A proline at the turn between two strands was the landmark of the site on the target, a bacterial SRPBCC family protein.

Target sequence: MDVDVSLEAPCPAGELFVWVEDLSRYPQWLELVPRAAPAPAVEHDPGPAWTVDLRARLGPLARSKRLRMVRTVHDPPGVATAVAGAGGGVARFERLEHDGREHSDWILQAEVKARGDHASQLTMYLHYSGELFGPVVERLLADAIARSRPRLLGLVSG

Starting binder: GLSERERWMREFRRLSDKAFFPIRGPDEAYFYRHGRGVPIEDFATEDMAASIAFLRRAFREAAQQ

The predicted pose of the binder on its target:
Amino acid sequence: MDVDVSLEAPCPAGELFVWVEDLSRYPQWLELVPRAAPAPAVEHDPGPAWTVDLRARLGPLARSKRLRMVRTVHDPPGVATAVAGAGGGVARFERLEHDGREHSDWILQAEVKARGDHASQLTMYLHYSGELFGPVVERLLADAIARSRPRLLGLVSG
Amino acid sequence: GLSERERWMREFRRLSDKAFFPIRGPDEAYFYRHGRGVPIEDFATEDMAASIAFLRRAFREAAQQ
């Protein structure tokens, strides 16, 4: 199942990307990720790893699951100037447990695109390979992103 | 037989496993009340009933689309 949700921010793409390139920063703005802490490196990891708690709000109660996630893509937007027409940036995180067990795939990807010199768009992409009900997961993700927008905008503006 | 509270805990776990990845072993479940995690044994029955109703509604609506 593949799900994406987008939001717009009144800041350059590079400033938005700072908040999505590092899972340790996600707890400050994304309700879906209440906790993410660096995890020990494991041989053949393509990038840094985090222990991540994923939380879904299910009415007045919520449920969490703990995952090990590795950043597999880190492609920052162009660094020149906002006038240089900076391209988009991509940060992609994939579940990799290293515990010898079989796990469903889980991919979280953030893509930022410039929308002029002072605006940008974030698209959060979620892929999972399990037998879950995709429309319910999509609703939960969309709700979490929508509730997280004011927090993210507050961080990028101040 | 199971108590009413135990029946609701089983139903909440069953429904939430379908909405979120199954949790086994070291994958701990955190249950949110008042913005904080608490053991499921400490949840008020009305909060659990409301969360079950939320999940049933979400699955019903998704199945109708």
């Amino acid at each position: 199942m593949d799900v994406d949700v987008s939001l717009e921010a009144p800041c350059p793409a590079g400033e938005l990307f700072v908040w999505v390139e590092d899972l340790s920063r996600y707890p400050q703005w994304l309700e879906l990720v209440p906790r993410a802490a660096p995890a020990p490196a494991v041989e053949h990891d393509p990038g840094p790893a985090w222990t991540v708690d994923l939380r879904a709000r299910l009415g007045p109660l919520a449920r969490s699951k703990r995952l090990r996630m590795v950043r597999t893509v880190h492609d920052p937007p162009g660094v020149a100037t906002a006038v240089a027409g900076a391209g988009g940036g991509v940060a992609r995180f994939e579940r990799l447990e290293h515990d010898g067990r079989e796990h469903s795939d889980w991919i979280l990807q953030a893509e930022v695109k410039a929308r002029g010199d002072h605006a940008s768009q974030l698209t959060m992409y979620l892929h999972y390979s399990g037998e879950l009900f995709g429309p319910v997961v999509e609703r939960l993700l969309a709700d979490a992103i929508a509730r997280s927008r004011p927090r993210l905008l507050g961080l990028v503006s101040g | 037989g199971l108590s009413e509270r135990e029946r609701w805990m089983r139903e909440f776990r069953r429904l939430s496993d379908k909405a979120f990845f199954p949790i086994r072993g070291p994958d701990e479940a955190y249950f949110y009340r008042h913005g904080r995690g608490v053991p499921i044994e400490d949840f008020a029955t009305e909060d659990m009933a409301a969360s079950i109703a939320f999940l049933r509604r979400a699955f019903r609506e998704a199945a109708q689309q």

All structures and binding outcomes here were computed predictions, untested by experiment. The starting binder, the first template, placed two helices against target Leu58, Pro60 and Leu61 and ran a short strand alongside target Ala62 to Ser64.

The first design carried Y32D, in the loop after the binder's strand, where Tyr32 rested on target Ala62 and hydrogen-bonded to it, backbone to backbone. This binder was expected to bind far more avidly than the template, and replaced it. Asp32 only grazed target Pro60 and Leu61, but binder Phe31 now lay against target Ala62 and binder Arg33 against Pro60. Removing the ring may have let its neighbours settle around the turn.

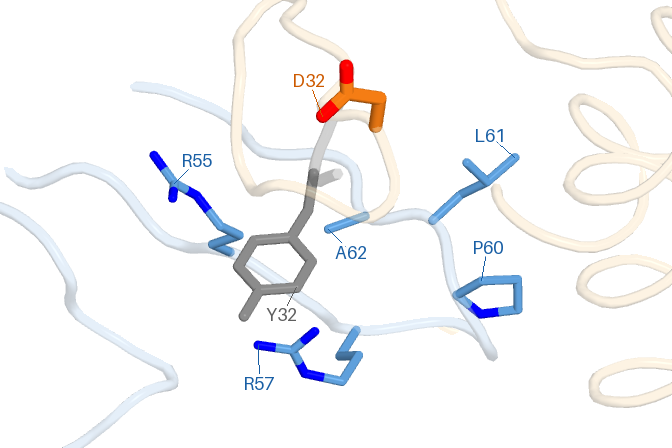
Y32D near target Pro60, Leu61 and Ala62, with the old side chain gray, the new one orange and target residues blue. These views use one predicted model apiece and draw its polar contacts as dashes; the discussion ignores those that don't recur across predictions.

F12R/D27P changed first-helix Phe12, which contacted target Leu58 and Leu61, and loop residue Asp27, which skimmed target Ser64 to Arg66. Bearing these mutations, the binder was predicted to bind much less strongly. No reliable pose emerged; a charge among leucines or a proline-constrained loop could have been responsible.

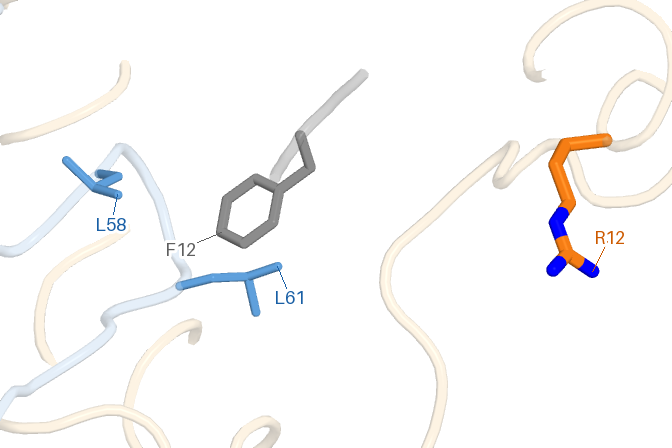
F12R laid onto the template's pose, beside target Leu58 and Leu61.

A19F/A50V enlarged an alanine in each helix: Ala19 brushed target Val136, Val137 and Leu140, and Ala50 met target Pro60. Predicted binding was greatly diminished. The binder could not be placed with confidence, perhaps because one position or both lacked room.

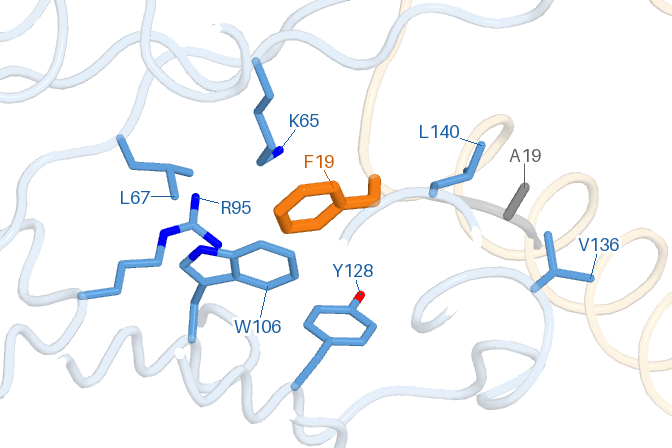
A19F on the template's pose, with target Trp106, Val136 and Leu140.

F31Y added a hydroxyl to strand residue Phe31, which lay on target Arg55 and Ala62 and paired with the latter's backbone. Against the template, modelled binding was far weaker. No dependable pose remained, suggesting that a longer, more polar side chain fitted poorly here.

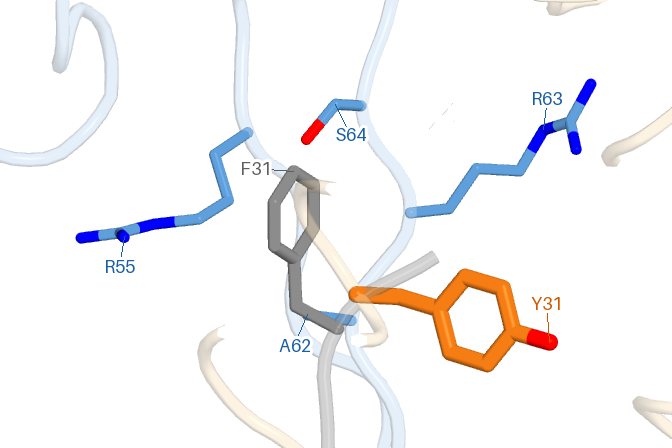
F31Y with target Arg55, Ala62 and Arg63.

R33K/F43Y altered two loop residues, Arg33 on target Pro60 and Phe43 on target Leu61. This binder was expected to bind far less avidly than the template. Although both mutations were conservative, no clear pose was left to show which mattered.

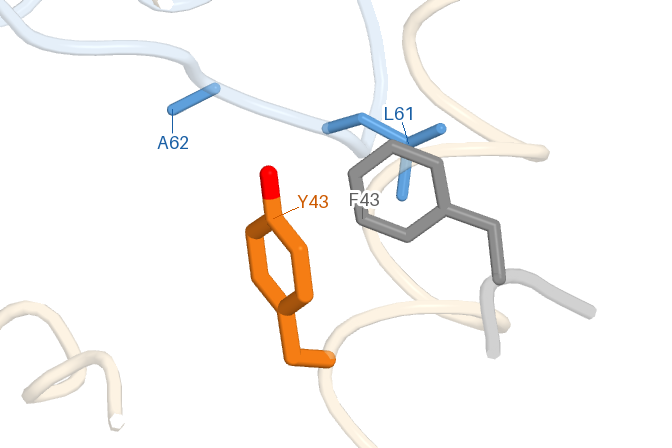
F43Y on the template's pose, near target Leu61 and Ala62.

F31Y/R57K combined the strand mutation facing target Arg55 and Ala62 with one at second-helix Arg57, which had no lasting target contact. With both, the binder was predicted to bind much less strongly. Its placement was uncertain, and F31Y alone had been enough to produce such a loss.

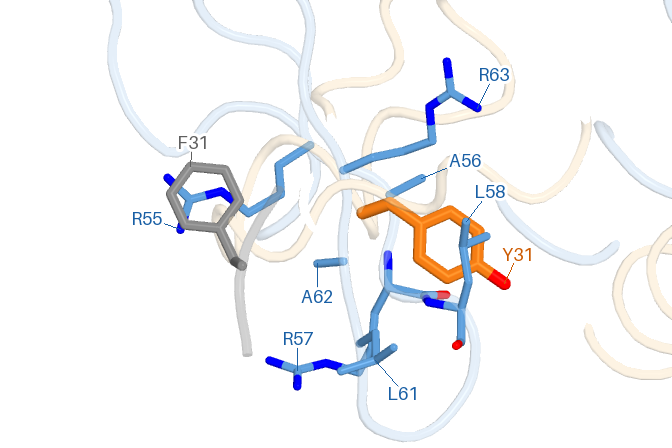
F31Y on the template's pose, among target Arg55, Leu61 and Ala62.

D47L/A62V changed the second helix, where Asp47 contacted target Pro60 and Leu61 and binder Ala62 grazed target Pro135 and Val136. Computed binding was sharply diminished. No trustworthy pose resulted; leucine may have crowded the target's turn or displaced a useful polar group.

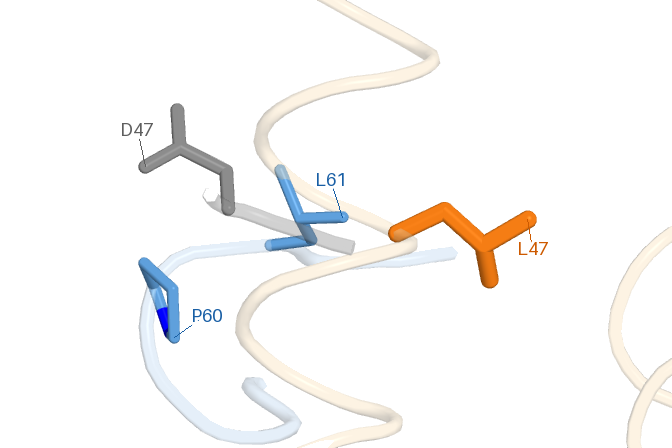
D47L on the template's pose, beside target Pro60 and Leu61.

Y30V/R33L replaced strand residue Tyr30, which leaned on target Arg63, and loop residue Arg33, on target Pro60. Relative to the template, predicted binding was far weaker. Val30 hardly reached the target, while Leu33 touched target Pro60 and Leu61. Backbone pairing with target Ala62 slipped from binder Phe31 to Asp32, and binder Ala29 lost its bond to target Ser64, suggesting an unfavorable shift in strand register.

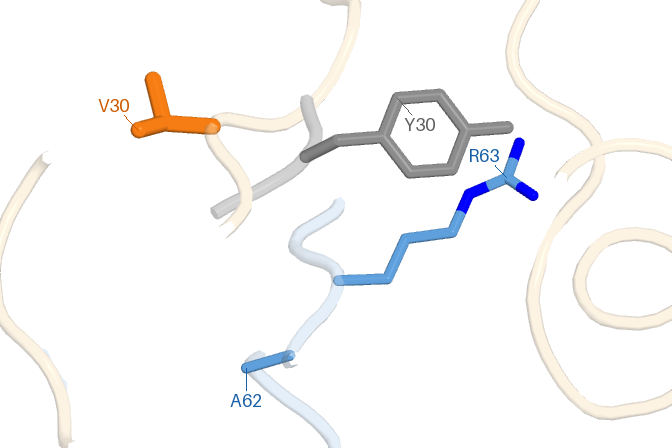
Y30V with target Ala62 and Arg63.

Y30F/F31R changed adjacent strand residues, Tyr30 on target Arg63 and Phe31 on target Arg55 and Ala62. The binder was expected to bind far less avidly. It had no reliable pose, though repulsion between the new arginine and the target's arginines was a plausible cause.

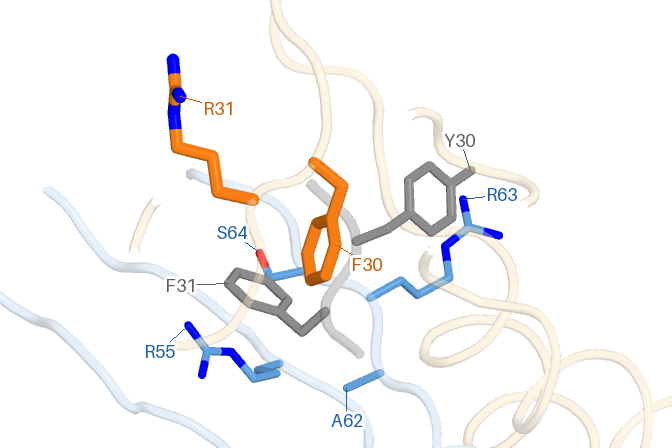
Y30F/F31R on the template's pose, with target Arg55, Ala62 and Arg63.

F20Y/S51T involved both helices. Phe20 contacted target Leu54 to Ala56 and Arg63, and Ser51 hydrogen-bonded to the backbone of target Leu58 and Leu61. Bearing this pair, the binder was predicted to bind less strongly. Tyr20 retained only target Arg55 and Ala56, and Thr51 touched both leucines but lost the bond to Leu61. Either loss could have contributed.

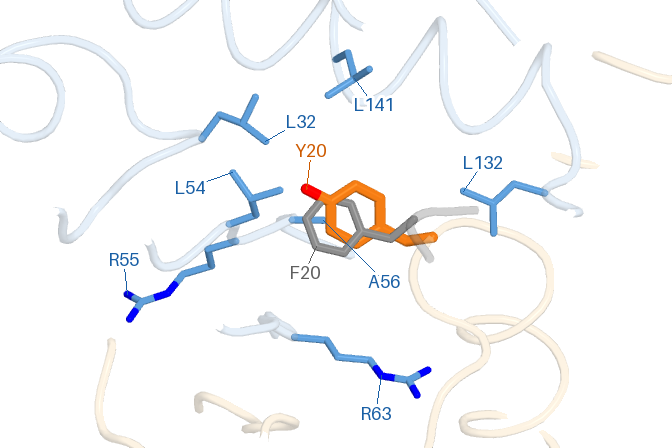
F20Y among target Leu54, Arg55, Ala56 and Arg63.

A62V came next on its own, at the second-helix alanine that skimmed target Pro135 and Val136. Modelled binding was essentially preserved, and the template stayed. Val62 rested on both residues and on target Phe133 without evident benefit. This pointed to D47L as the likelier liability in the earlier pair.

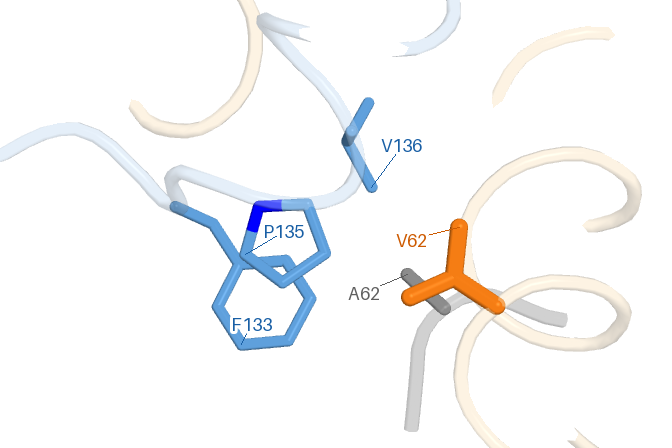
A62V beside target Phe133, Pro135 and Val136.

E28D/F43L shortened strand residue Glu28, loosely touching target Arg63 and Ser64, and replaced the Phe43 ring on target Leu61. Against the template, predicted binding was about equivalent, and neither mutation was kept. Asp28 formed salt bridges with target Arg63 and Lys65, and Leu43 still met Leu61, so a ring seemed dispensable there.

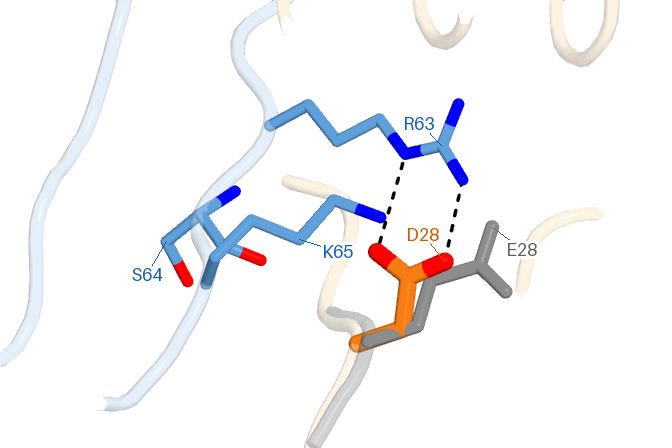
E28D with target Arg63, Ser64 and Lys65.

F20S/F21W altered the end of the first helix, where Phe20 lay against target Leu54 to Ala56 and Arg63, and loop residue Phe21 against target Leu54, Lys65, Trp106 and Tyr128. This binder was expected to bind far less avidly. No convincing pose formed, possibly because serine removed a hydrophobic anchor or tryptophan was too bulky.

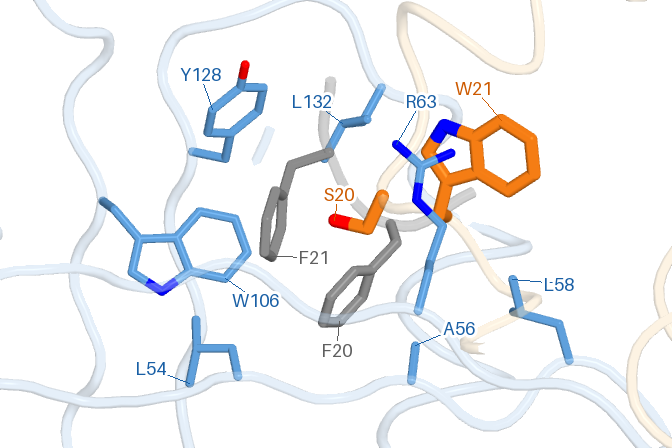
F20S/F21W on the template's pose, with target Leu54, Arg63, Trp106 and Tyr128.

F31V/A58L shrank the strand residue on target Arg55 and Ala62 and enlarged second-helix Ala58, which touched target Val136. Bearing both, the binder was predicted to bind more strongly and became the template. Val31 kept the old contacts and added target Arg63, while binder Leu58 reached target Val136, Arg139 and Leu140. Valine's preference for strands and leucine's fuller coverage of the target helix were both plausible contributors.

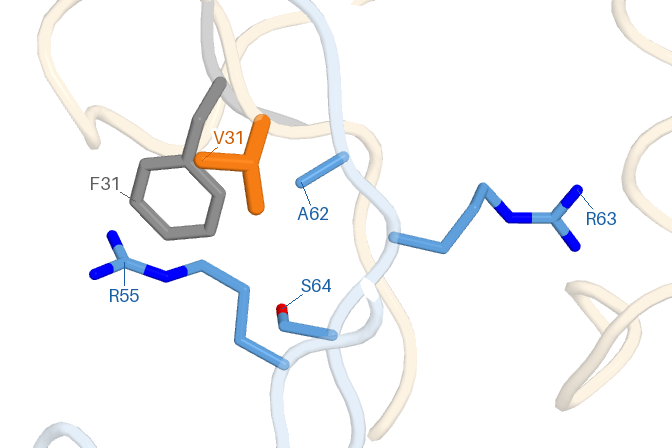
F31V near target Arg55, Ala62 and Arg63.

S16W/Q65D changed first-helix Ser16, hydrogen-bonded to target Arg63, and terminal Gln65, which made no consistent contact. Computed binding was diminished. Trp16 spread over target Leu58, Ala62 and Arg63 without the hydrogen bond, and Asp65 stayed unengaged. Binder Asp17 and Tyr30 both lost hold of Arg63, suggesting that the large ring disturbed that arginine's surroundings.

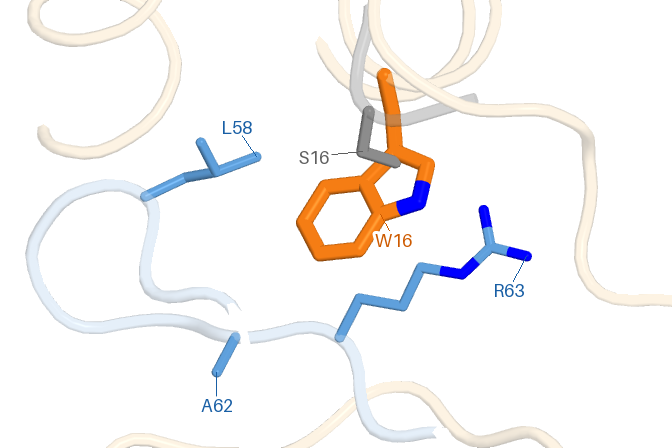
S16W with target Leu58, Ala62 and Arg63.

F21G/G37E changed two loop residues. Phe21 now contacted target Lys65 and Trp106 and bonded through its backbone to target Arg63; Gly37 had no regular partner. Against the template, predicted binding was stronger, and this design took its place. Gly21 kept the backbone bond, and Glu37 formed a salt bridge with target Arg66 despite nearby target Asp53. Binder Phe20 gained target Leu58 and Leu140, and binder Ala19 paired with the backbone of target Phe133, although binder Asp17 lost its salt bridge. Closer seating of the helix, the new charge pair or both may have helped.

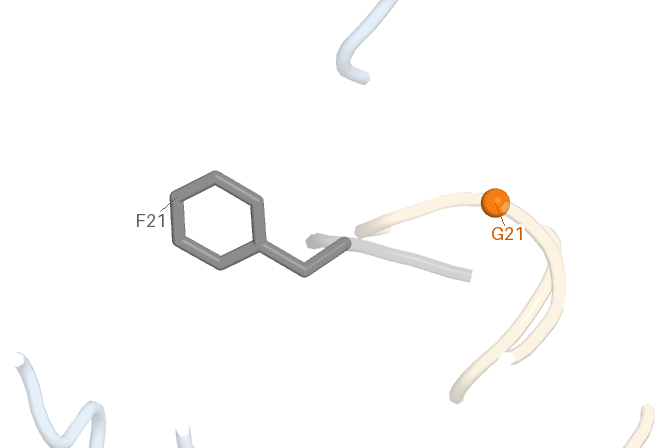
F21G, with the old binder laid onto the new pose and no target residue near enough to draw.

F20Y/E28W replaced Phe20, now enclosed by target Ala56, Leu58, Arg63, Leu132, Val137 and Leu140, and Glu28, salt-bridged to target Lys65. The binder was expected to bind far less avidly than the template. Tyr20 left the last three of those residues and hydrogen-bonded to backbone around the target's turn, while Trp28 lay on target Ser64 and Lys65. The new contacts apparently did not repay the lost hydrophobic burial and charge pairing.

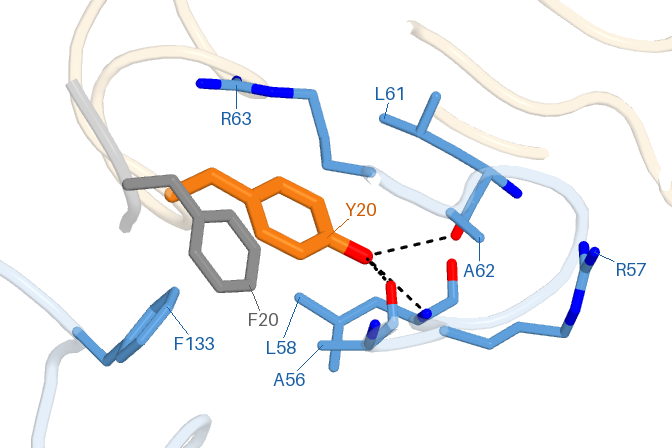
F20Y among target Ala56, Leu58, Leu61 and Arg63.

F20W/D47A enlarged the same enclosed phenylalanine and trimmed second-helix Asp47, on target Pro60 and Leu61. With these mutations, the binder was predicted to bind less strongly. Trp20 traded target Leu58, Leu132 and Leu140 for Trp106 and Leu141, and Ala47 lost Pro60. The backbone bond to target Phe133 and the salt bridges from binder Asp27 to target Lys65 and binder Glu37 to target Arg66 also disappeared, perhaps because the binder had shifted.

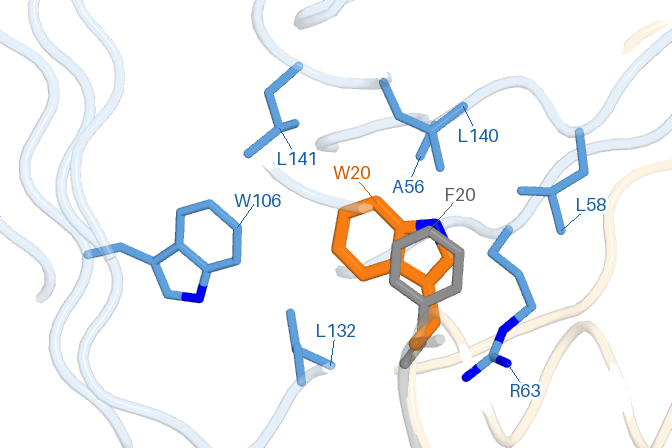
F20W with target Ala56, Arg63, Trp106 and Leu141.

The best design overall was F21G/F31V/Y32D/G37E/A58L, with a confidently modelled interface and far stronger predicted binding than the start.

Final sequence: GLSERERWMREFRRLSDKAFGPIRGPDEAYVDRHGREVPIEDFATEDMAASIAFLRRLFREAAQQ

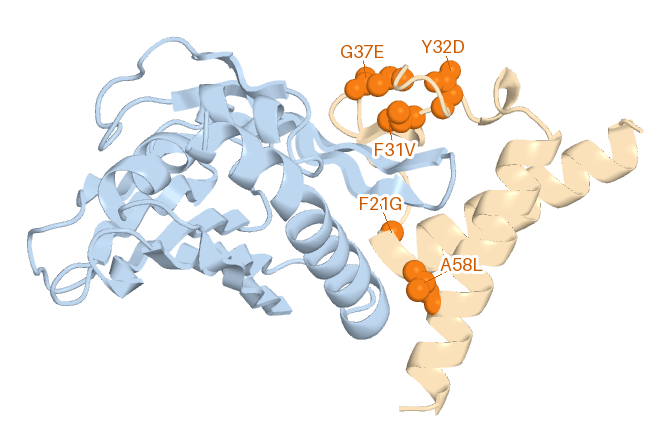
The final complex, with the target pale blue, the binder pale orange and side chains that differ from the start as orange spheres.

The predictions favored a binder strand paired with target Ala62 and Ser64, carrying valine or phenylalanine at binder position 31 and aspartate rather than tyrosine at 32, the only gain traced to a single mutation. Binder Phe12, Phe20, Phe54 and Leu58 supplied hydrophobic cover for the target's leucines and adjoining helix, with phenylalanine or leucine serving at 43. Small polar side chains at binder 16 and 51 provided hydrogen bonds, acids at 27, 28 and 37 matched target Lys65, Arg66 and Arg95, and position 21 needed no side chain.

The clearest thing to avoid was tyrosine at binder position 31, followed by leucine at 47. On evidence from paired mutations only, the predictions also disfavored replacing binder Phe20, adding bulk at 16, 19 or 50, placing arginine at 12 or 31, and shifting the strand out of register.